Scientist: The target is immunity protein 10 of a polymorphic toxin system, from Pseudomonadota: MMTYDLYGVECLNLVSAKAQIEALAGILFEERDSTYHGGVYYLYGDNSSEHFVLKNNIDPYDGEPVEQEFSDYPVLLYVNATGRSLELMEILKRKAGFSLLRHEVF

The starting antibody Fv, with heavy (H:) and light (L:) chains each numbered sequentially, is: VH: QVQLQQSGAELVRPGTSVKMSCKAAGYTTNAFYMGWIKQRPGHGLEWIGDILPKKGKTNYNEKFKVKATLTADTSSVTAYMQLSSLTSEDSAIYYCTRQFEKILPYWGQGTLVTVSA VL: DIVMTQSPSSLAMSVGQKVTLSCKSSQSLDDDDFFGNGLAWYQQKPGQSPKMLVYFVSRRASGVPDRFIGSGSGTDFTLTISSVQAEDLADYFCQQGGYGKFTFGAGTKLELK

Predicted structure:
């Protein structure tokens, strides 16, 4: 059973959010740069395992929000294929003040 | 757990319209796309379109753009599909789905529509 | 407008046999998506709605037995049932969800000998 969580970040820019997540979740992001993902973004892990994606909420094709239903959030954190969703919710919601926007369990 | 409950079977005459519903339960938000799928007996699955109930945004398969009209009630998290100018070709089971990215993880039980003279 | 071609169209098997279902797309499904490509497999038993078995090519949905194994890339995808059970008698459909549209293969009917 894998969980896919989406968090919104309002009060931090991308670099500040990166640093906070690394400290709290004990992970190390790798910096990437892609026009498909709105420029610079941060990746931990890969599609075969738990992976975090921290990026701007910008579709590079048309400049619109990638998550149109959550257009009020300029920075998004995807926590994908995780088995530790509840632990991460505590860390990210309570300590970091991120908004949980979507919680999907498959 | 997400559950999708569809309205009951319809027996209707050619040339009429029918409107069916799909109610989502177990959600705390209406910020997701609800899709619709047609299945004729012994045939495959065809995606008709979807709707984002929170904003009313719709996307249609061009094949169904005239036949189907998708609407939603944001307060009750209910999606609707109306089929117009019914013919025997519209006799099918119609499923609603809750979409996630590029996959269809949740399906309703289906609504059987029978168009009979 | 991605066409999904499934083979075989039907298959009769004995319990315990290995089954491999093929799904081919008219163009590559590989992309830069953080979720993986949207290739999924669905099981539909008689009188029931489809149930997602495998998503993002190779991830099993909750409650799906380990005998269901999805794999593939590009245009060629497979669903393998390592040891068929009686409850696996169903229609199986592959699906892609790229470019804001969903298309399905025509299905494979799996029957018990």
């Amino acid at each position: 059973m894998m969980t896919y969580d989406l968090y919104g970040v309002e009060c931090l820019n991308l670099v500040s959010a990166k640093a906070q997540i690394e400290a709290l979740a004990g992970i190390l992001f790798e910096e990437r740069d892609s026009t498909y993902h709105g420029g610079v973004y941060y990746l931990y892990g890969d599609n075969s395992s738990e992976h975090f994606v921290l990026k701007n909420n910008i579709d590079p094709y048309d400049g619109e929000p990638v998550e149109q239903e959550f257009s009020d959030y300029p920075v998004l954190l995807y926590v994908n294929a995780t088995g530790r969703s509840l632990e991460l919710m505590e860390i990210l919601k309570r300590k970091a003040g991120f908004s949980l926007l979507r919680h999907e369990v498959f | 757990q997400v559950q999708l409950q569809q309205s009951g079977a319809e027996l209707v005459r050619p040339g009429t319209s029918v409107k069916m519903s799909c109610k989502a339960a177990g959600y705390t938000t209406n910020a997701f796309y609800m899709g619709w799928i047609k299945q004729r007996p012994g045939h495959g699955l065809e995606w008709i379109g979807d709707i984002l109930p929170k904003k009313g945004k719709t996307n249609y398969n061009e094949k169904f753009k005239v036949k189907a009209t998708l609407t939603a009630d944001t307060s009750s998290v209910t999606a609707y599909m109306q089929l117009s100018s019914l013919t025997s070709e519209d006799s099918a089971i119609y499923y609603c789905t809750r979409q996630f990215e590029k996959i269809l993880p949740y399906w309703g039980q289906g609504t059987l529509v029978t168009v009979s003279a | 407008d991605i066409v999904m071609t499934q083979s075989p169209s039907s298959l009769a098997m004995s319990v315990g046999q290995k089954v491999t279902l093929s799904c081919k797309s008219s163009q590559s499904l590989d992309d830069d998506d953080f979720f993986g490509n949207g290739l999924a497999w669905y099981q539909q038993k008689p009188g029931q709605s489809p149930k997602m078995l495998v998503y993002f090519v190779s991830r099993r949905a909750s409650g799906v037995p380990d005998r269901f194994i999805g794999s593939g890339s590009g245009t060629d995808f497979t669903l393998t049932i390592s040891s068929v059970q009686a409850e696996d008698l169903a229609d199986y459909f592959c699906q892609q969800g790229g470019y804001g549209k969903f298309t399905f293969g025509a299905g494979t009917k799996l029957e018990l000998k």

Colleague: Every structure and outcome here is a prediction; none comes from measurement.

Scientist: What happens with phenylalanine in place of H:Arg98 and isoleucine in place of L:Tyr55?

Colleague: This mutant is expected to be a far weaker binder. In the template, our best design so far, H:Arg98 forms a salt bridge with the target's Glu104, and framework residue L:Tyr55 rests against its Tyr4 and Phe106. The mutant cannot be placed reliably, and either loss could be responsible.

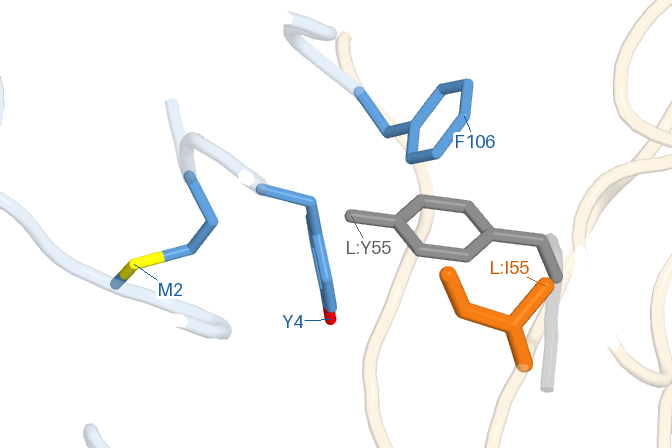
Isoleucine (orange) in place of L:Tyr55 (gray), with target residues Met2, Tyr4 and Phe106 in blue. Each close-up shows one of several predicted models, with close polar atoms joined by dashes; the text counts only contacts that most of the models share.

Scientist: And lysine in place of H:Tyr106, asparagine in place of L:Phe34 and valine in place of L:Arg59?

Colleague: A weaker binder is expected. Lysine gives up the hold on Val105 and Phe106, and valine loses the hydrogen bonds to Tyr4 and Asn47. Asparagine, in CDR-L1, still meets His37 and Val53 but not Tyr41, His51 or Lys55. The whole pose shifts.

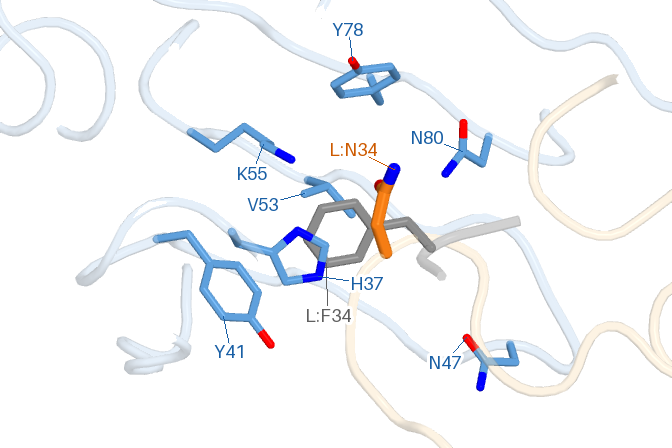
Asparagine in place of L:Phe34, with His37, Tyr41 and Val53.

Scientist: What about proline in place of H:Glu101, histidine in place of L:Asp32 and tryptophan in place of L:Phe35?

Colleague: That is expected to be a stronger binder, and becomes the template. The CDR-H3 glutamate paired with Arg102 but also sat near Glu67, so removing it may relieve repulsion. Tryptophan keeps the packing on Tyr4 and Tyr78, while histidine only grazes His37. No mutation can be credited alone.

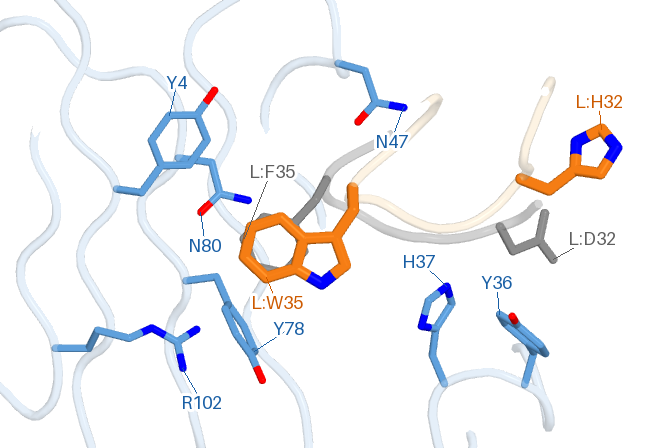
Tryptophan in place of L:Phe35 and histidine in place of L:Asp32, with Tyr4, His37 and Tyr78.

Scientist: Tyrosine in place of H:Asn30, arginine in place of H:Ala31 and threonine in place of L:Trp35?

Colleague: We expect a weaker binder. Tyrosine finds no partner, and arginine bonds to the Glu69 backbone while staying against Phe70. Threonine, though, is probably too small to cover Tyr4 and Tyr78 as tryptophan did.

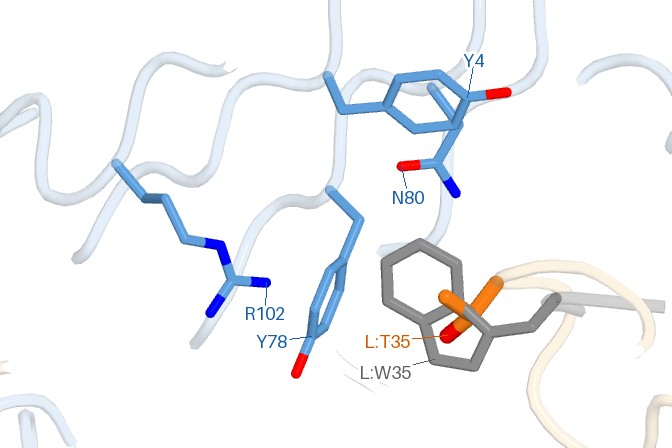
Threonine in place of L:Trp35, with Tyr4 and Tyr78.

Scientist: Suppose we have histidine in place of H:Tyr27, phenylalanine in place of H:Ala31 and alanine in place of L:Asp31.

Colleague: It is expected to be about as strong a binder, so the template stays. CDR-H1 loses a hydrogen bond to the His103 backbone and its packing on Glu69 and Phe70, apparently at little cost. L:Asp31 had no lasting contact.

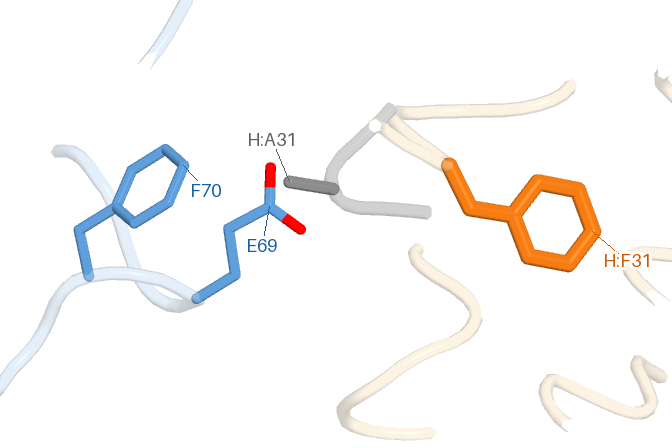
Phenylalanine in place of H:Ala31, with Glu69 and Phe70.

Scientist: Arginine in place of H:Asn30, isoleucine in place of H:Ala31 and leucine in place of L:Phe34?

Colleague: The expectation is a weaker binder. Both new heavy-chain residues merely brush Glu69. Leucine keeps Val53, Tyr78 and the backbone bond to His51, but loses His37. Which change matters is unclear.

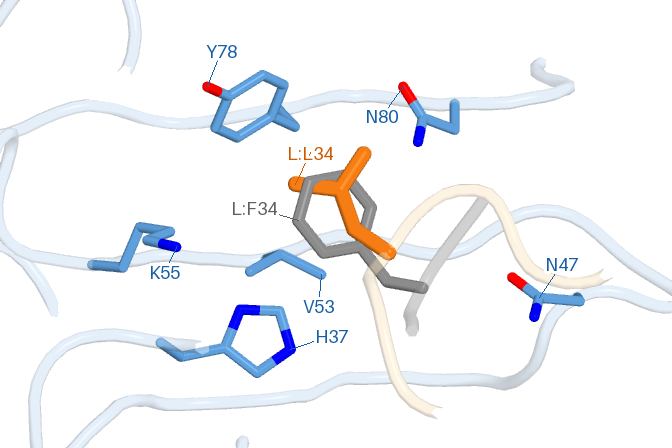
Leucine in place of L:Phe34, with His37, Val53 and Tyr78.

Scientist: How about tryptophan in place of H:Tyr27, glutamate in place of L:Asp33 and alanine in place of L:Ser62?

Colleague: That mutant is expected to be a weaker binder. The His103 bond goes, and H:Phe32 comes off Arg102. Glutamate stays as peripheral as aspartate, and alanine still meets Met1, so the contacts explain little.

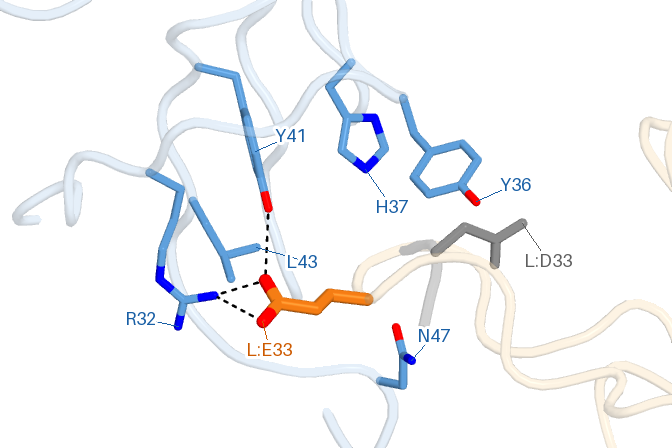
Glutamate in place of L:Asp33, with His37 and Asn47.

Scientist: Leucine in place of H:Arg98, asparagine in place of L:Gly36 and phenylalanine in place of L:Tyr55?

Colleague: A much weaker binder is expected, with no dependable pose. L:Gly36 only skimmed Asn47. The ring at L:55 survives this time, which casts suspicion on the lost salt bridge to Glu104, although the missing hydroxyl or glycine could also matter.

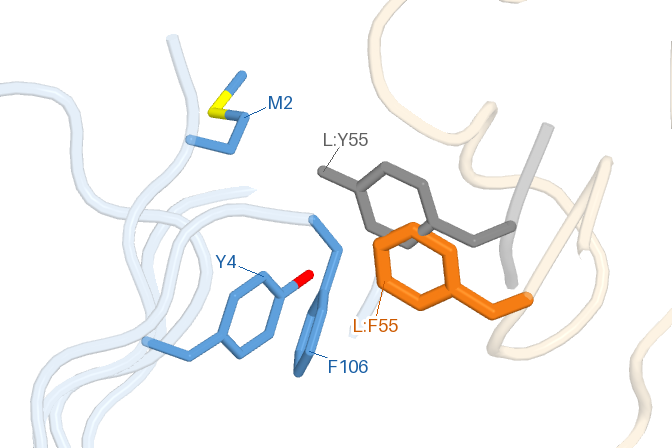
Phenylalanine in place of L:Tyr55, with Tyr4 and Phe106.

Scientist: Histidine in place of H:Phe32, lysine in place of H:Leu52 and tyrosine in place of L:Phe34?

Colleague: These are expected to make a weaker binder. Histidine stays on Arg102 and adds a bond to Glu104, but lysine forms no salt bridge with nearby Glu69. Tyrosine loses Tyr78, perhaps because its hydroxyl fits poorly there.

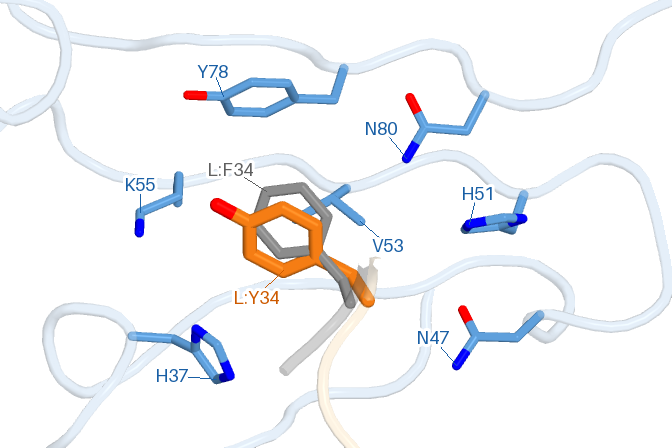
Tyrosine in place of L:Phe34, with His37, Val53 and Tyr78.

Scientist: Take proline in place of L:Phe34, alanine in place of L:Trp35 and glycine in place of L:Tyr99.

Colleague: The result is expected to be a weaker binder. Proline settles against Leu43 and Val53, leaving His37 and Tyr78, and alanine cannot reach Tyr4 or Tyr78. L:Tyr99 had no stable contact, so lost hydrophobic bulk in CDR-L1 is the likelier cause.

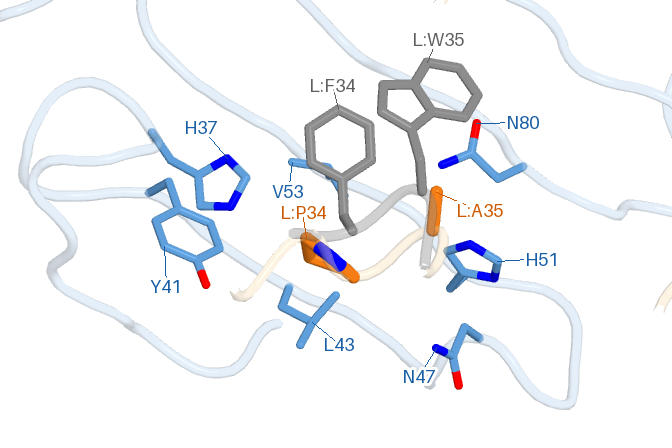
Proline in place of L:Phe34 and alanine in place of L:Trp35, with His37, Leu43 and Val53.

Scientist: And the same proline and alanine, with asparagine in place of L:Arg59?

Colleague: Now we expect a far weaker binder. Proline lies on Tyr41 and Val53, alanine holds nothing, and asparagine loses the bond to the Asn47 backbone. The steeper drop suggests that this CDR-L2 arginine matters, though the mutants also differ at L:99.

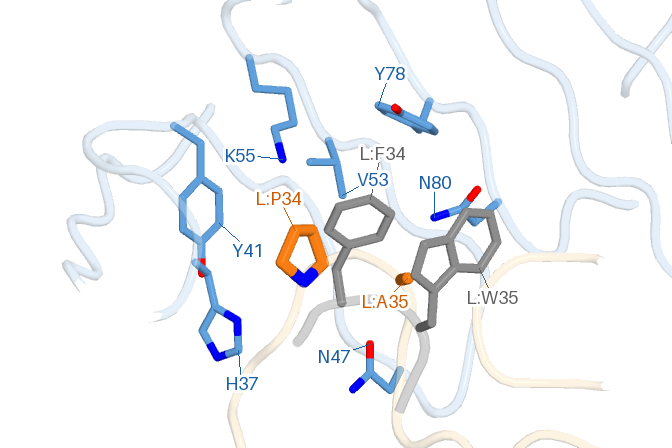
Proline in place of L:Phe34 and alanine in place of L:Trp35, with Tyr41, Val53 and Tyr78.

Scientist: Asparagine in place of H:Phe100, histidine in place of L:Arg59 and leucine in place of L:Ser62?

Colleague: It is expected to be a much weaker binder. H:Phe100 spanned Tyr4, Glu104 and Phe106; asparagine bonds to Glu104 and meets Phe106 but abandons Tyr4, as does L:Trp35. Histidine trades Asn47 for Met2, and leucine trades Met1 for a backbone bond with Phe106. Uncovering Tyr4 is plausibly costly.

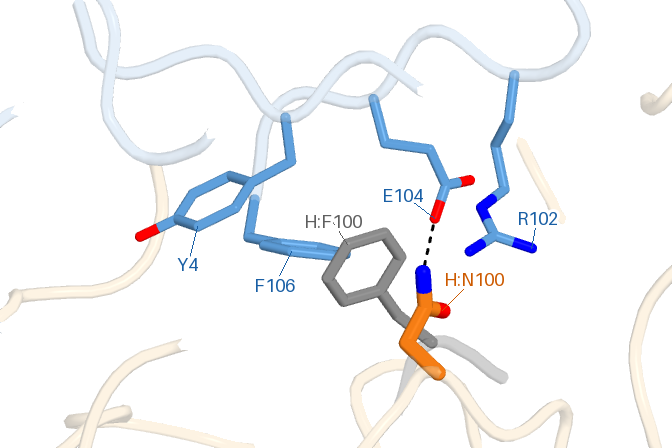
Asparagine in place of H:Phe100, with Tyr4, Glu104 and Phe106.

Scientist: Glutamine in place of L:Asp31, tyrosine in place of L:Gly36 and phenylalanine in place of L:Arg59?

Colleague: Expect a weaker binder. Glutamine has no steady partner, tyrosine reaches Asn80, and phenylalanine lies on Ser48 and Ala81 but cannot hydrogen-bond to Asn47. Meanwhile L:Phe34 leaves Tyr78 and L:Trp35 leaves Tyr4, so the new rings may displace better packing.

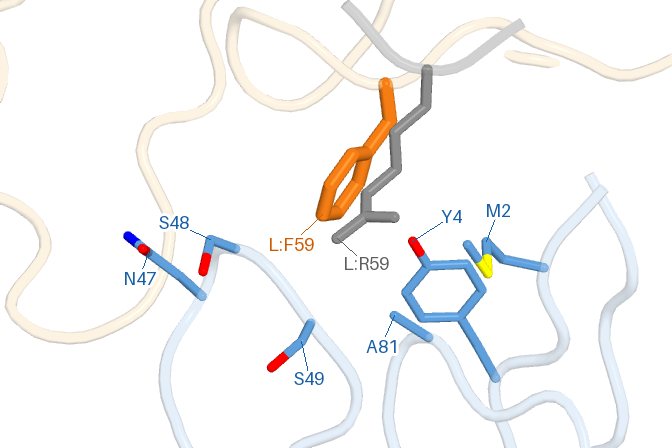
Phenylalanine in place of L:Arg59, with Asn47, Ser48 and Ala81.

Scientist: Leucine in place of L:Phe34, phenylalanine in place of L:Trp35 and alanine in place of L:Val57?

Colleague: This is expected to be a stronger binder, and is the new template. Leucine keeps the old contacts and adds a backbone bond to Asn80. Phenylalanine covers Tyr4, Tyr78 and Asn80, while L:57 stays out of contact. H:Leu52, H:Lys55 and H:Pro101 also gain partners. The same leucine appeared in a predicted weaker binder beside tryptophan, so the smaller pair may fit better together.

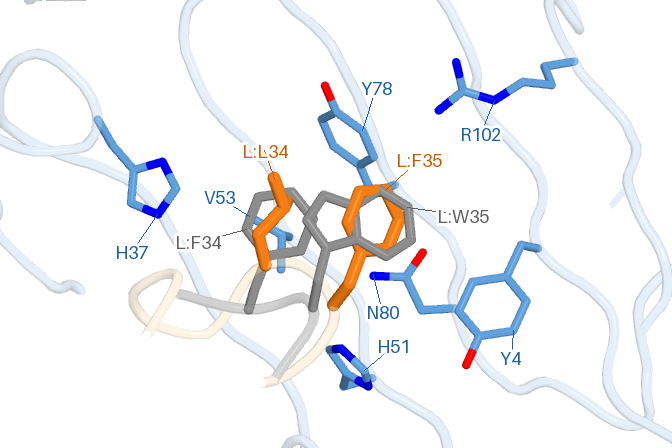
Leucine in place of L:Phe34 and phenylalanine in place of L:Trp35, with Tyr4, Val53, Tyr78 and Asn80.

Scientist: Isoleucine in place of H:Lys102, leucine in place of H:Ile103 and lysine in place of L:Tyr99?

Colleague: We expect neither a stronger nor a weaker binder, and the template stands. Leucine meets Phe106 as isoleucine did, and L:99 remains unengaged. Losing H:Lys102's bond to Tyr36 and H:Tyr106's packing on Phe106 seems tolerable.

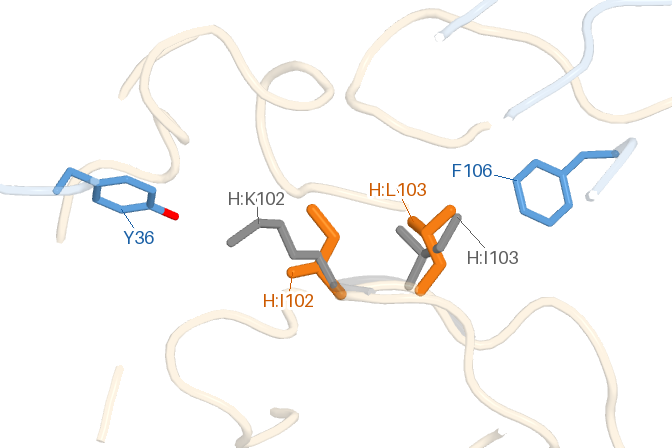
Leucine in place of H:Ile103 and isoleucine in place of H:Lys102, with Tyr36 and Phe106.

Scientist: Serine in place of H:Thr29 and leucine in place of L:Gly98?

Colleague: A stronger binder is expected, so both carry forward. Neither old residue held the target, nor does serine. Leucine gives CDR-L3 a hydrophobic side chain against Tyr36, L:Tyr99 joins it, and L:His32 bonds to Ser34. Leucine is the likelier contributor, though it is never tested alone.

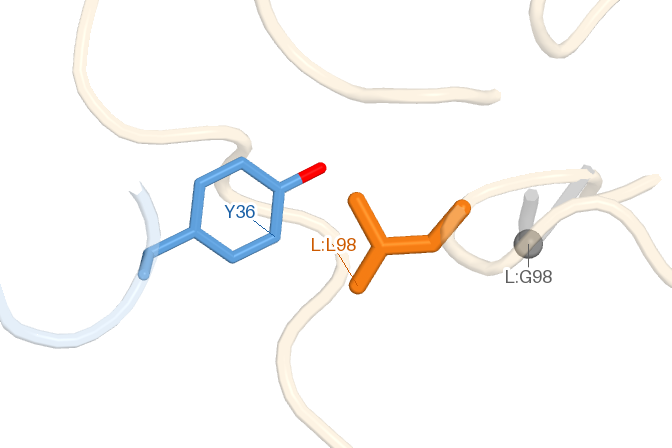
Leucine in place of L:Gly98, with Tyr36.

Scientist: Which design is best overall?

Colleague: That last mutant, expected to be a far stronger binder than the start: VH: QVQLQQSGAELVRPGTSVKMSCKAAGYTSNAFYMGWIKQRPGHGLEWIGDILPKKGKTNYNEKFKVKATLTADTSSVTAYMQLSSLTSEDSAIYYCTRQFPKILPYWGQGTLVTVSA VL: DIVMTQSPSSLAMSVGQKVTLSCKSSQSLDDHDLFGNGLAWYQQKPGQSPKMLVYFASRRASGVPDRFIGSGSGTDFTLTISSVQAEDLADYFCQQGLYGKFTFGAGTKLELK

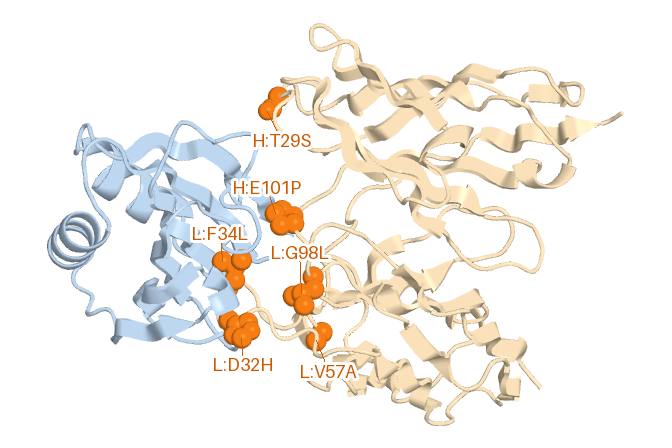
The final complex, with the target pale blue, the binder pale orange and side chains that differ from the start as orange spheres.

Scientist: So what does this target want?

Colleague: The predictions favor covering its exposed aromatic residues: H:Phe100 and L:Tyr55 over Tyr4 and Phe106, leucine at L:34 beside phenylalanine at L:35 over Val53, Tyr4 and Tyr78, and leucine at L:98 against Tyr36. They also favor arginine at H:98 for Glu104 and at L:59 for the Asn47 backbone. They suggest avoiding small or polar residues at L:34, L:35 and H:100, and perhaps an acid at H:101, near Glu67. Since mutations always come in groups, each preference remains an inference.